Target, a death-on-curing family toxin of a type II toxin-antitoxin system from Oligoflexus sp.: MIRLIELQAREVEGLNRRAIEDAYRKDSTCKQQHRLVRAGDLIGCLAGIFYQSQAGYMHLPIEKMAGLLLYRIAEGQFFMDGNKRTAIFAAWFFLANNGYSLYMDENRLNDLIWGFSKDPATGLAKYSQNDAMQYIFDNIIP

Starting design, an 86-residue minibinder: MKLLSPFDIERLRRYLPGITEEEVEKYIDRFVDFIQKIRPSYSEEEVIKKKHDNLIFYIMIEYFMKNEGLSKIEATEKAQEMLKKK

Backbone model:
Amino acid sequence: MIRLIELQAREVEGLNRRAIEDAYRKDSTCKQQHRLVRAGDLIGCLAGIFYQSQAGYMHLPIEKMAGLLLYRIAEGQFFMDGNKRTAIFAAWFFLANNGYSLYMDENRLNDLIWGFSKDPATGLAKYSQNDAMQYIFDNIIP
Amino acid sequence: MKLLSPFDIERLRRYLPGITEEEVEKYIDRFVDFIQKIRPSYSEEEVIKKKHDNLIFYIMIEYFMKNEGLSKIEATEKAQEMLKKK
């Protein structure tokens, strides 16, 4: 019997470190930093996603949990740098730990993740939390 | 082969030497069952049509795990790289 394997805050920190290391490998003049700046908020974010699934109710569907990871880590500003890449890694890694794969459509993901942020000119975000869940739903692999 | 085109079947055989029609049908059935649990209103035809690229990706992952002994992560990375090259 397989139970849900939750994503831990320390694992998200490791994924942020990977995101920063990858950036440095691509460009050795990269000034991005691996630094967790809002640790309590990250812990609270993860608890909010997984606690609902553990509270004696039916678990959230796995695609919804992964979508929440994708959106909230991308927009939560938990790290100094690399939040968007970390969010992608987090959703991907969470799904992999639970026996799924995520199809990584690079063009769609890039459009999606940058679209979570409000456009300064309009004050509007192109995509919402539901769009993150929809991406996972559309691209989850058993 | 249920709803995959002859072109898709030939492509799968190029990527996945030795894959059988029986294996492909098994993987299609597993994939359809999975998607229908999430979207109960989808017919098998709708799943295959709307999730075509994901289905091909899934079949590649299962093949590499079974026939090359790769972990889920390794098989996923390999399948993704192969699709990029084409």

The site centred on two largely nonpolar loop segments of the target, Gly99 to Met104 and the C-terminal Ile140 to Pro142, bordered by helical residues including Trp92, Ala96, Phe137 and Asp138. Binder helix 2 lay against target Phe137 and Pro142, helix 3 covered target Tyr103 and Ile141, and helix 4 ran past target Trp92 and along the first loop.

All structures and outcomes described here were predicted computationally, and none was measured. Each design was made from, and compared with, the best one so far, called the working design.

## Design 1

K51E with F57V came out behind in the prediction. In binder helix 3, Phe57 had rested on target Tyr103 and Ile141, while Lys51 had only grazed target Phe137 and Asp138. The variant could not be placed reliably, but valine may have covered the nonpolar patch poorly, and glutamate may have repelled the target aspartate.

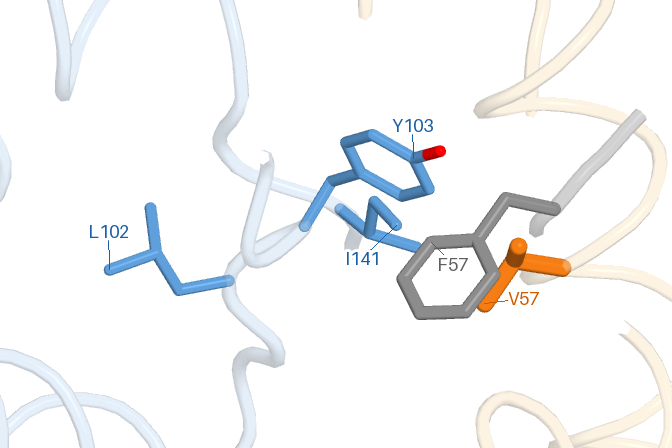
F57V beside target Leu102, Tyr103 and Ile141, with the old side chain gray, the new one orange and target residues blue. The close-ups each come from a single predicted structure, whose polar contacts are dashed; the text follows the consensus of the predictions, so the two can differ.

## Design 2

N54Y, Y58I and Q80L together came out far behind, with no dependable binding geometry. Binder Asn54 and Gln80 had hydrogen-bonded to the target backbone at Asp138 and Met104, respectively, and binder Tyr58 had covered target Ile141 and Pro142. Leucine's side chain cannot hydrogen-bond and isoleucine lacks a broad ring, so several losses may have compounded.

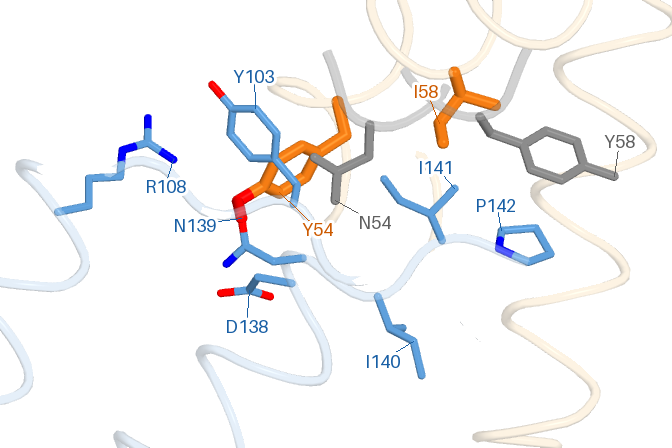
N54Y and Y58I near target Tyr103, Asp138, Ile141 and Pro142.

## Design 3

The prediction put I38F, R39D and Y58W far behind. Binder Ile38, in helix 2, and Arg39, in the following loop, had both leaned on target Phe137. The new contacts were uncertain. Larger rings at binder positions 38 and 58 may have crowded the interface, and aspartate may have suited the acidic surroundings poorly.

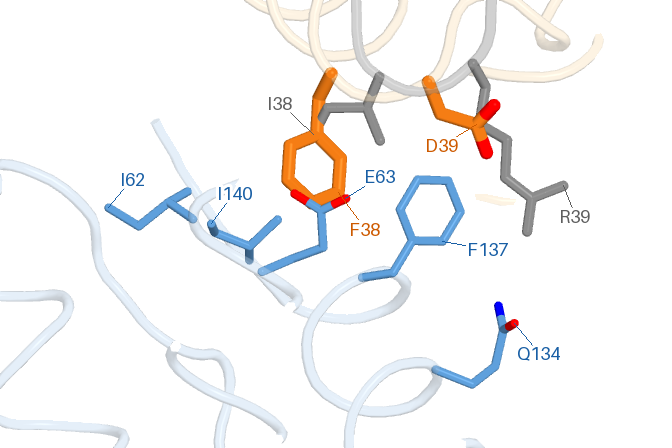
I38F and R39D, overlaid on the working design's pose, near target Glu63 and Phe137.

## Design 4

With F34I, Y58E and K72R, the design fell far behind and had no reliable pose. Binder Phe34 had nestled among target Tyr100, Ile140 and Pro142, and binder Lys72, in helix 4, had hydrogen-bonded to the target backbone at Gly99 and Pro142. Putting a charge in place of binder Tyr58 against nonpolar residues was one plausible cost.

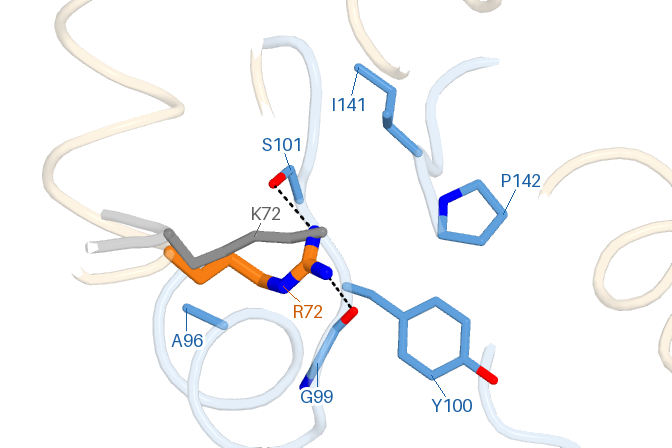
K72R beside target Gly99, Tyr100, Ser101 and Pro142.

## Design 5

F34Y, R39A and K72Q came out far behind in the prediction. No trustworthy complex emerged, but alanine probably gave up binder Arg39's contact with target Phe137. Glutamine also removed a positive charge suited to the target's backbone oxygens, while tyrosine added a hydroxyl to a mostly nonpolar contact.

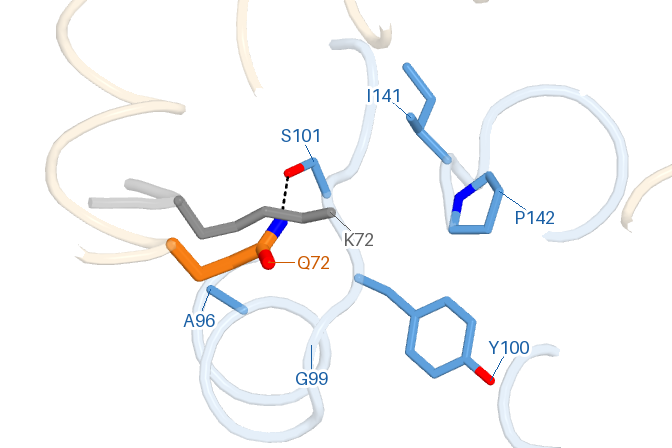
K72Q with target Gly99, Tyr100 and Pro142.

## Design 6

Pairing R39W with K72H left the design behind, its placement unresolved. Histidine may have been too short to bridge target Gly99 and Pro142 as lysine had, and rigid tryptophan may have fitted target Phe137 less readily than flexible arginine.

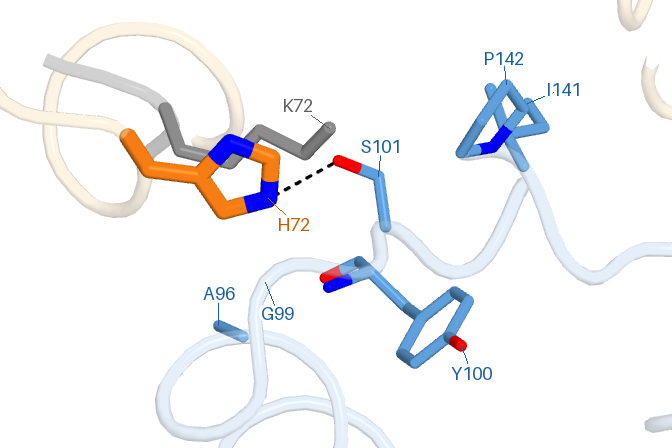
K72H near target Gly99, Tyr100 and Pro142.

## Design 7

The combination of F31D, Y58H and E77A finished far behind. Binder Phe31 and Tyr58 had both pressed on target Pro142, whereas binder Glu77 had only brushed target Trp92. New contacts could not be assigned, but more polar side chains plausibly made a poorer seat for the proline ring.

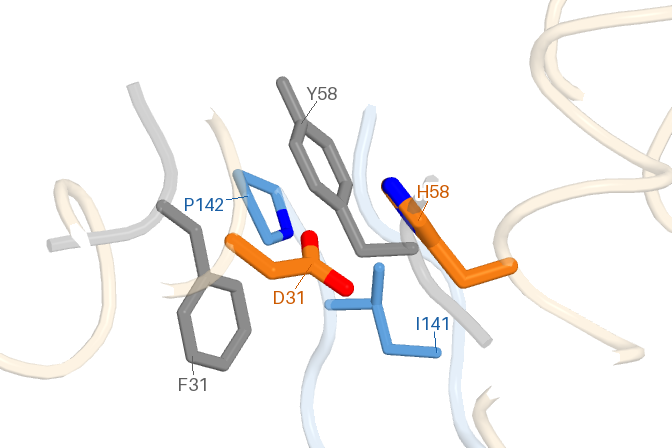
Y58H and F31D around target Ile141 and Pro142.

## Design 8

F34H, K51R and I61V came out behind, without a credible pose. Binder Lys51 had been peripheral, as had binder Ile61 in helix 3, near target Ser101. The likelier cost was therefore the more polar histidine facing target Tyr100, Ile140 and Pro142, though it was not tested alone.

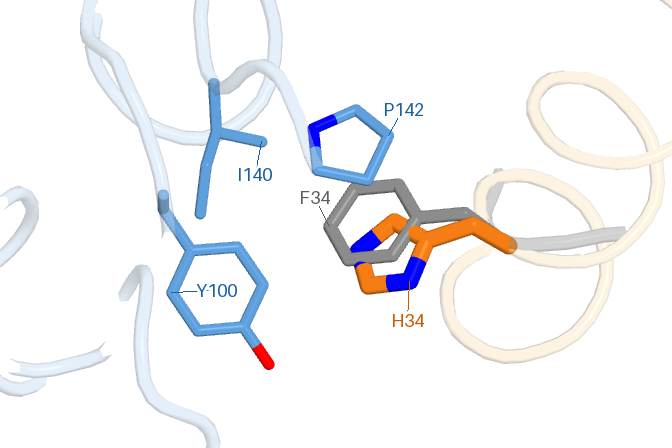
F34H, overlaid on the working design's pose, with target Tyr100, Ile140 and Pro142.

## Design 9

The design carrying R39W, F57D and I61T ended behind in the prediction. Its contacts were indeterminate. Aspartate replaced the ring that had covered target Tyr103 and Ile141, and burying a charge there would be expected to weaken binding, although the other substitutions may have contributed.

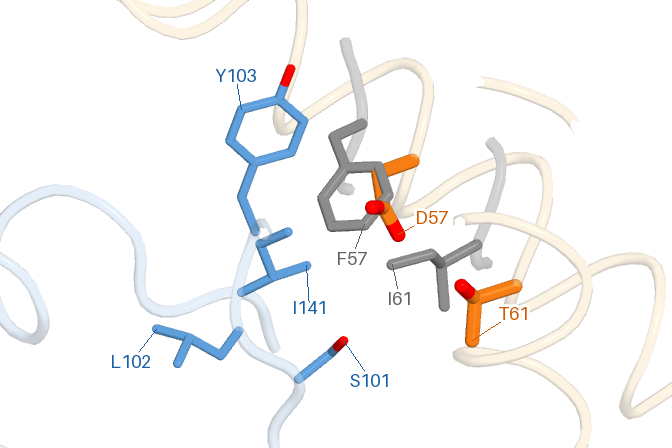
F57D and I61T beside target Ser101, Tyr103 and Ile141.

## Design 10

F34I, F57M and I73L came out about level and were not kept. Binder Met57 preserved the contacts with target Tyr103 and Ile141, suggesting that a long nonpolar chain could stand in for the ring. Binder Ile34 retained only target Pro142, and binder Leu73 kept target Trp92 but lost Ala96.

Gains elsewhere may have compensated. Binder Arg39 formed a salt bridge with target Glu63, while binder Tyr42 touched target Phe137 and binder Lys51 hydrogen-bonded to that residue's backbone.

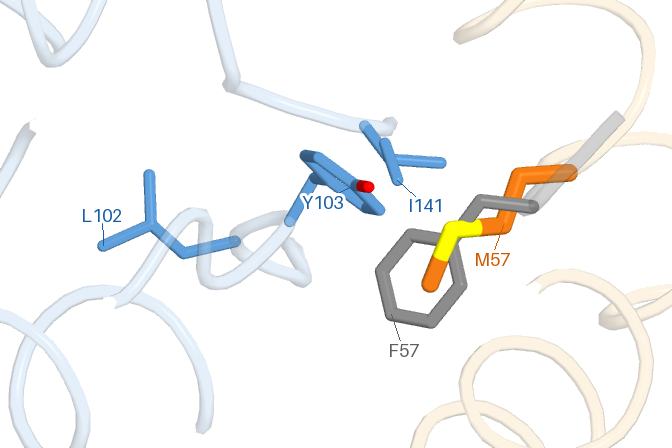
F57M with target Leu102, Tyr103 and Ile141.

## Design 11

The prediction placed F31L with K72Q behind and offered no firm pose. Both original residues had engaged target Pro142, binder Phe31 through packing and binder Lys72 through a hydrogen bond. Removing a ring and a charge may have loosened the modelled hold on the target's C terminus.

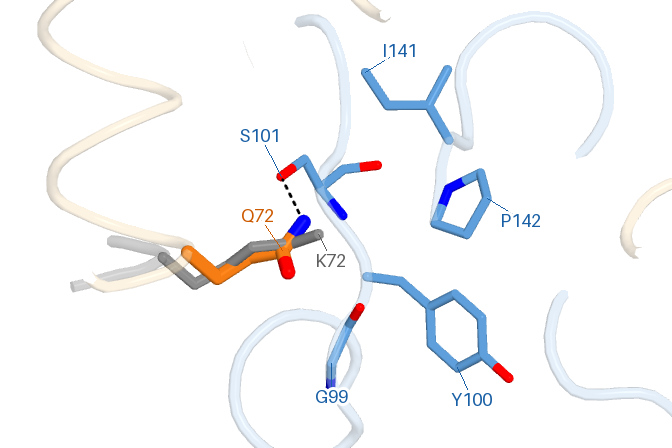
K72Q alongside target Gly99, Ser101 and Pro142.

## Design 12

Y58F and K72L came out far behind. The binder's position was uncertain, but leucine's side chain could not have kept lysine's hydrogen bonds to target Gly99 and Pro142. Phenylalanine preserved the ring at binder position 58, and any cost of losing the hydroxyl could not be separated.

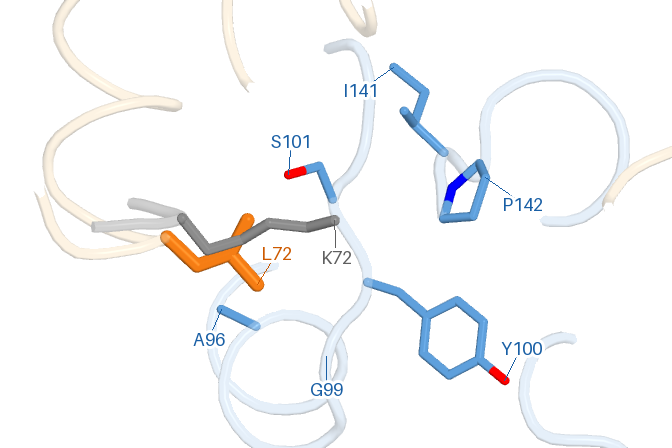
K72L beside target Gly99, Tyr100 and Pro142.

## Design 13

I38R, N54V and K72R came out far ahead in the prediction, giving a new working design. Binder Arg38 still lay on target Phe137 and added a salt bridge to target Glu63, using both its hydrocarbon stem and its charged tip. Binder Val54 gave up the hydrogen bond to target Asp138 but contacted target Tyr103 as well as Ile141.

Binder Arg72 kept both of lysine's backbone hydrogen bonds, packed more widely across target Ala96 and Gly99 to Ser101, and hydrogen-bonded to target Ser101, which lost its bond to binder Thr76. No single substitution could be credited, and K72R had not rescued Design 4.

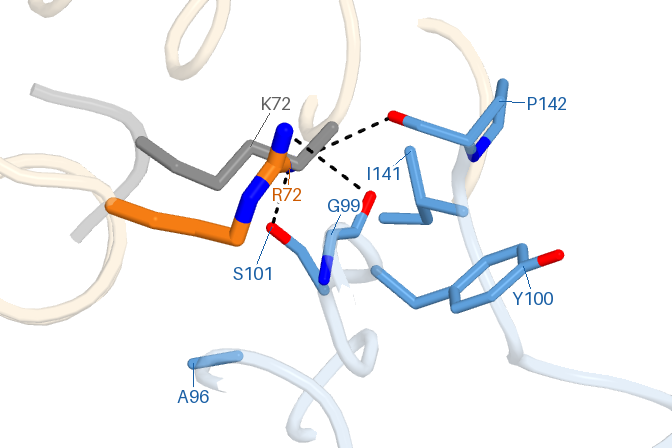
K72R among target Ala96, Gly99, Tyr100, Ser101 and Pro142.

## Design 14

Introducing R38F, Y58E and I73V put the design far behind, with no convincing complex. Phenylalanine could not form the salt bridge to target Glu63, and glutamate again replaced the ring over target Ile141 and Pro142. Valine also shortened binder Ile73, which had been touching target Trp92, Phe93 and Ala96.

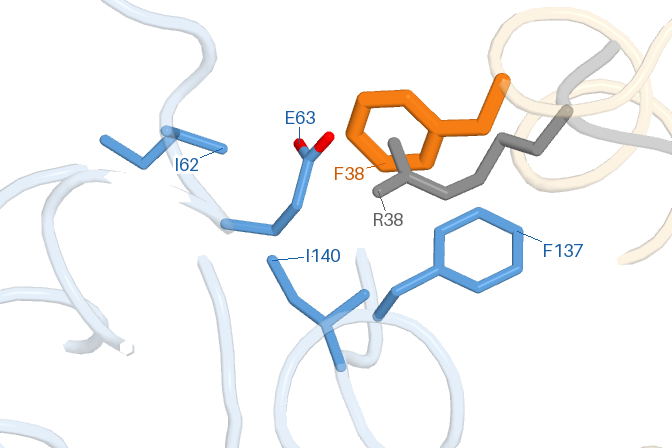
R38F near target Glu63, Phe137 and Ile140.

## Design 15

Y15L with T76G came out ahead, and both were carried forward. Binder position 15, in helix 1, made no lasting target contact before or after. In helix 4, binder Thr76 had rested against target Trp92, which glycine scarcely reached. The contacts did not explain the gain.

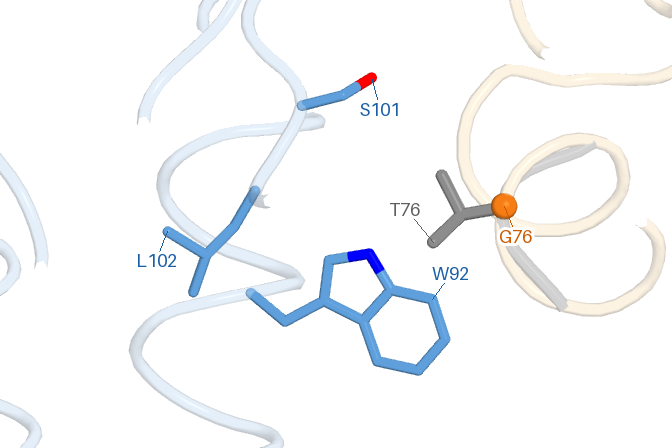
T76G with target Trp92, Ser101 and Leu102.

## Design 16

R30E, K51L and D53P fell behind in the prediction. In the working design, binder Lys51 had engaged target Asp138 through a salt bridge and a backbone hydrogen bond. Leucine lost both, the most evident cost. Binder position 30 stayed clear of the target, and binder Pro53 touched target Tyr103 as aspartate had. Packing also lapsed between binder Arg39 and target Phe137, and between binder Arg72 and target Ser101.

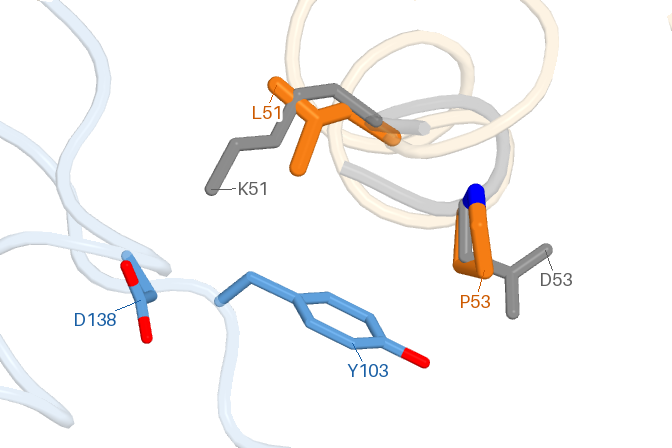
K51L and D53P beside target Tyr103 and Asp138.

## Design 17

With I61V, R72K and E77Q, the design came out behind. Binder Lys72 kept the backbone hydrogen bonds but lost target Ala96 and Ser101. Binder Gln77 remained on target Trp92 without glutamate's salt bridge to target Arg18. These losses apparently outweighed firmer contact between binder Val61 and target Ile141, and a new one between binder Phe57 and target Leu102.

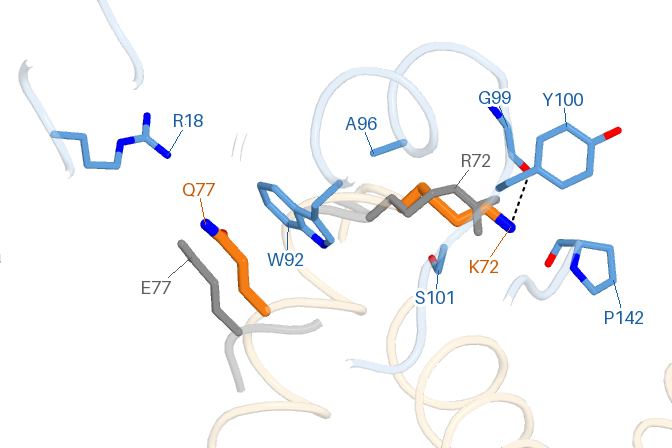
R72K and E77Q with target Arg18, Trp92, Gly99 and Ser101.

## Design 18

D53P, I61V and E62H came out ahead in the prediction and were kept. All lay in binder helix 3. His62 hydrogen-bonded to the backbone of target Pro142, which glutamate had hardly reached and whose terminal carboxylate may have repelled it. Val61 settled on target Ile141, and Pro53 stayed on target Tyr103.

Binder Phe57 gained target Ser101 and Leu102, while binder Phe34, Arg39 and Arg72 stopped packing against target Tyr100, Phe137 and Ser101, respectively. D53P and I61V had each appeared in designs that fell behind, which pointed toward E62H, but their different companions left the credit uncertain.

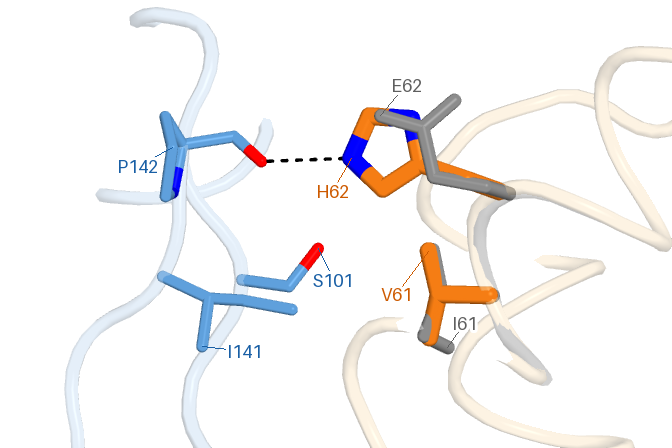
I61V and E62H near target Ser101, Ile141 and Pro142.

## The resulting binder

Design 18 was the best overall, far ahead of the start and with a confidently predicted interface. It carried Y15L, I38R, D53P, N54V, I61V, E62H, K72R and T76G.

Final sequence: MKLLSPFDIERLRRLLPGITEEEVEKYIDRFVDFIQKRRPSYSEEEVIKKKHPVLIFYIMVHYFMKNEGLSRIEAGEKAQEMLKKK

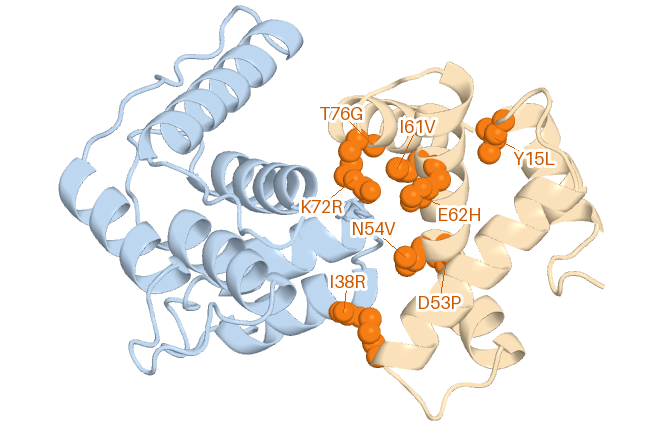
The final complex, with the target pale blue, the binder pale orange and side chains differing from the start as orange spheres.

The predictions favored a nonpolar centre over target Tyr103 and Ile140 to Pro142, supplied by binder Phe34, Val54, Phe57, Tyr58 and Val61. Isoleucine at 34 and methionine at 57 were tolerated together. Binder Ile73 provided a further nonpolar contact, with target Phe93 and Ala96.

Around that centre they favored complementary charges: binder Arg38 for target Glu63, binder Arg39 and Lys51 for target Asp138, and binder Glu77 for target Arg18. The target's loops were best served by hydrogen-bonding side chains, with binder Arg72 at target Gly99 and Ser101, binder His62 at target Pro142 and binder Gln80 at target Met104.

Because substitutions always came in groups, each preference remained an inference. Within that limit, the predictions argued against replacing binder Tyr58, as every design that did so came out far behind. They also disfavored more polar residues at binder positions 31 and 34, small or charged ones at 57, side chains shorter than lysine at 72, and removal of the surrounding salt bridges.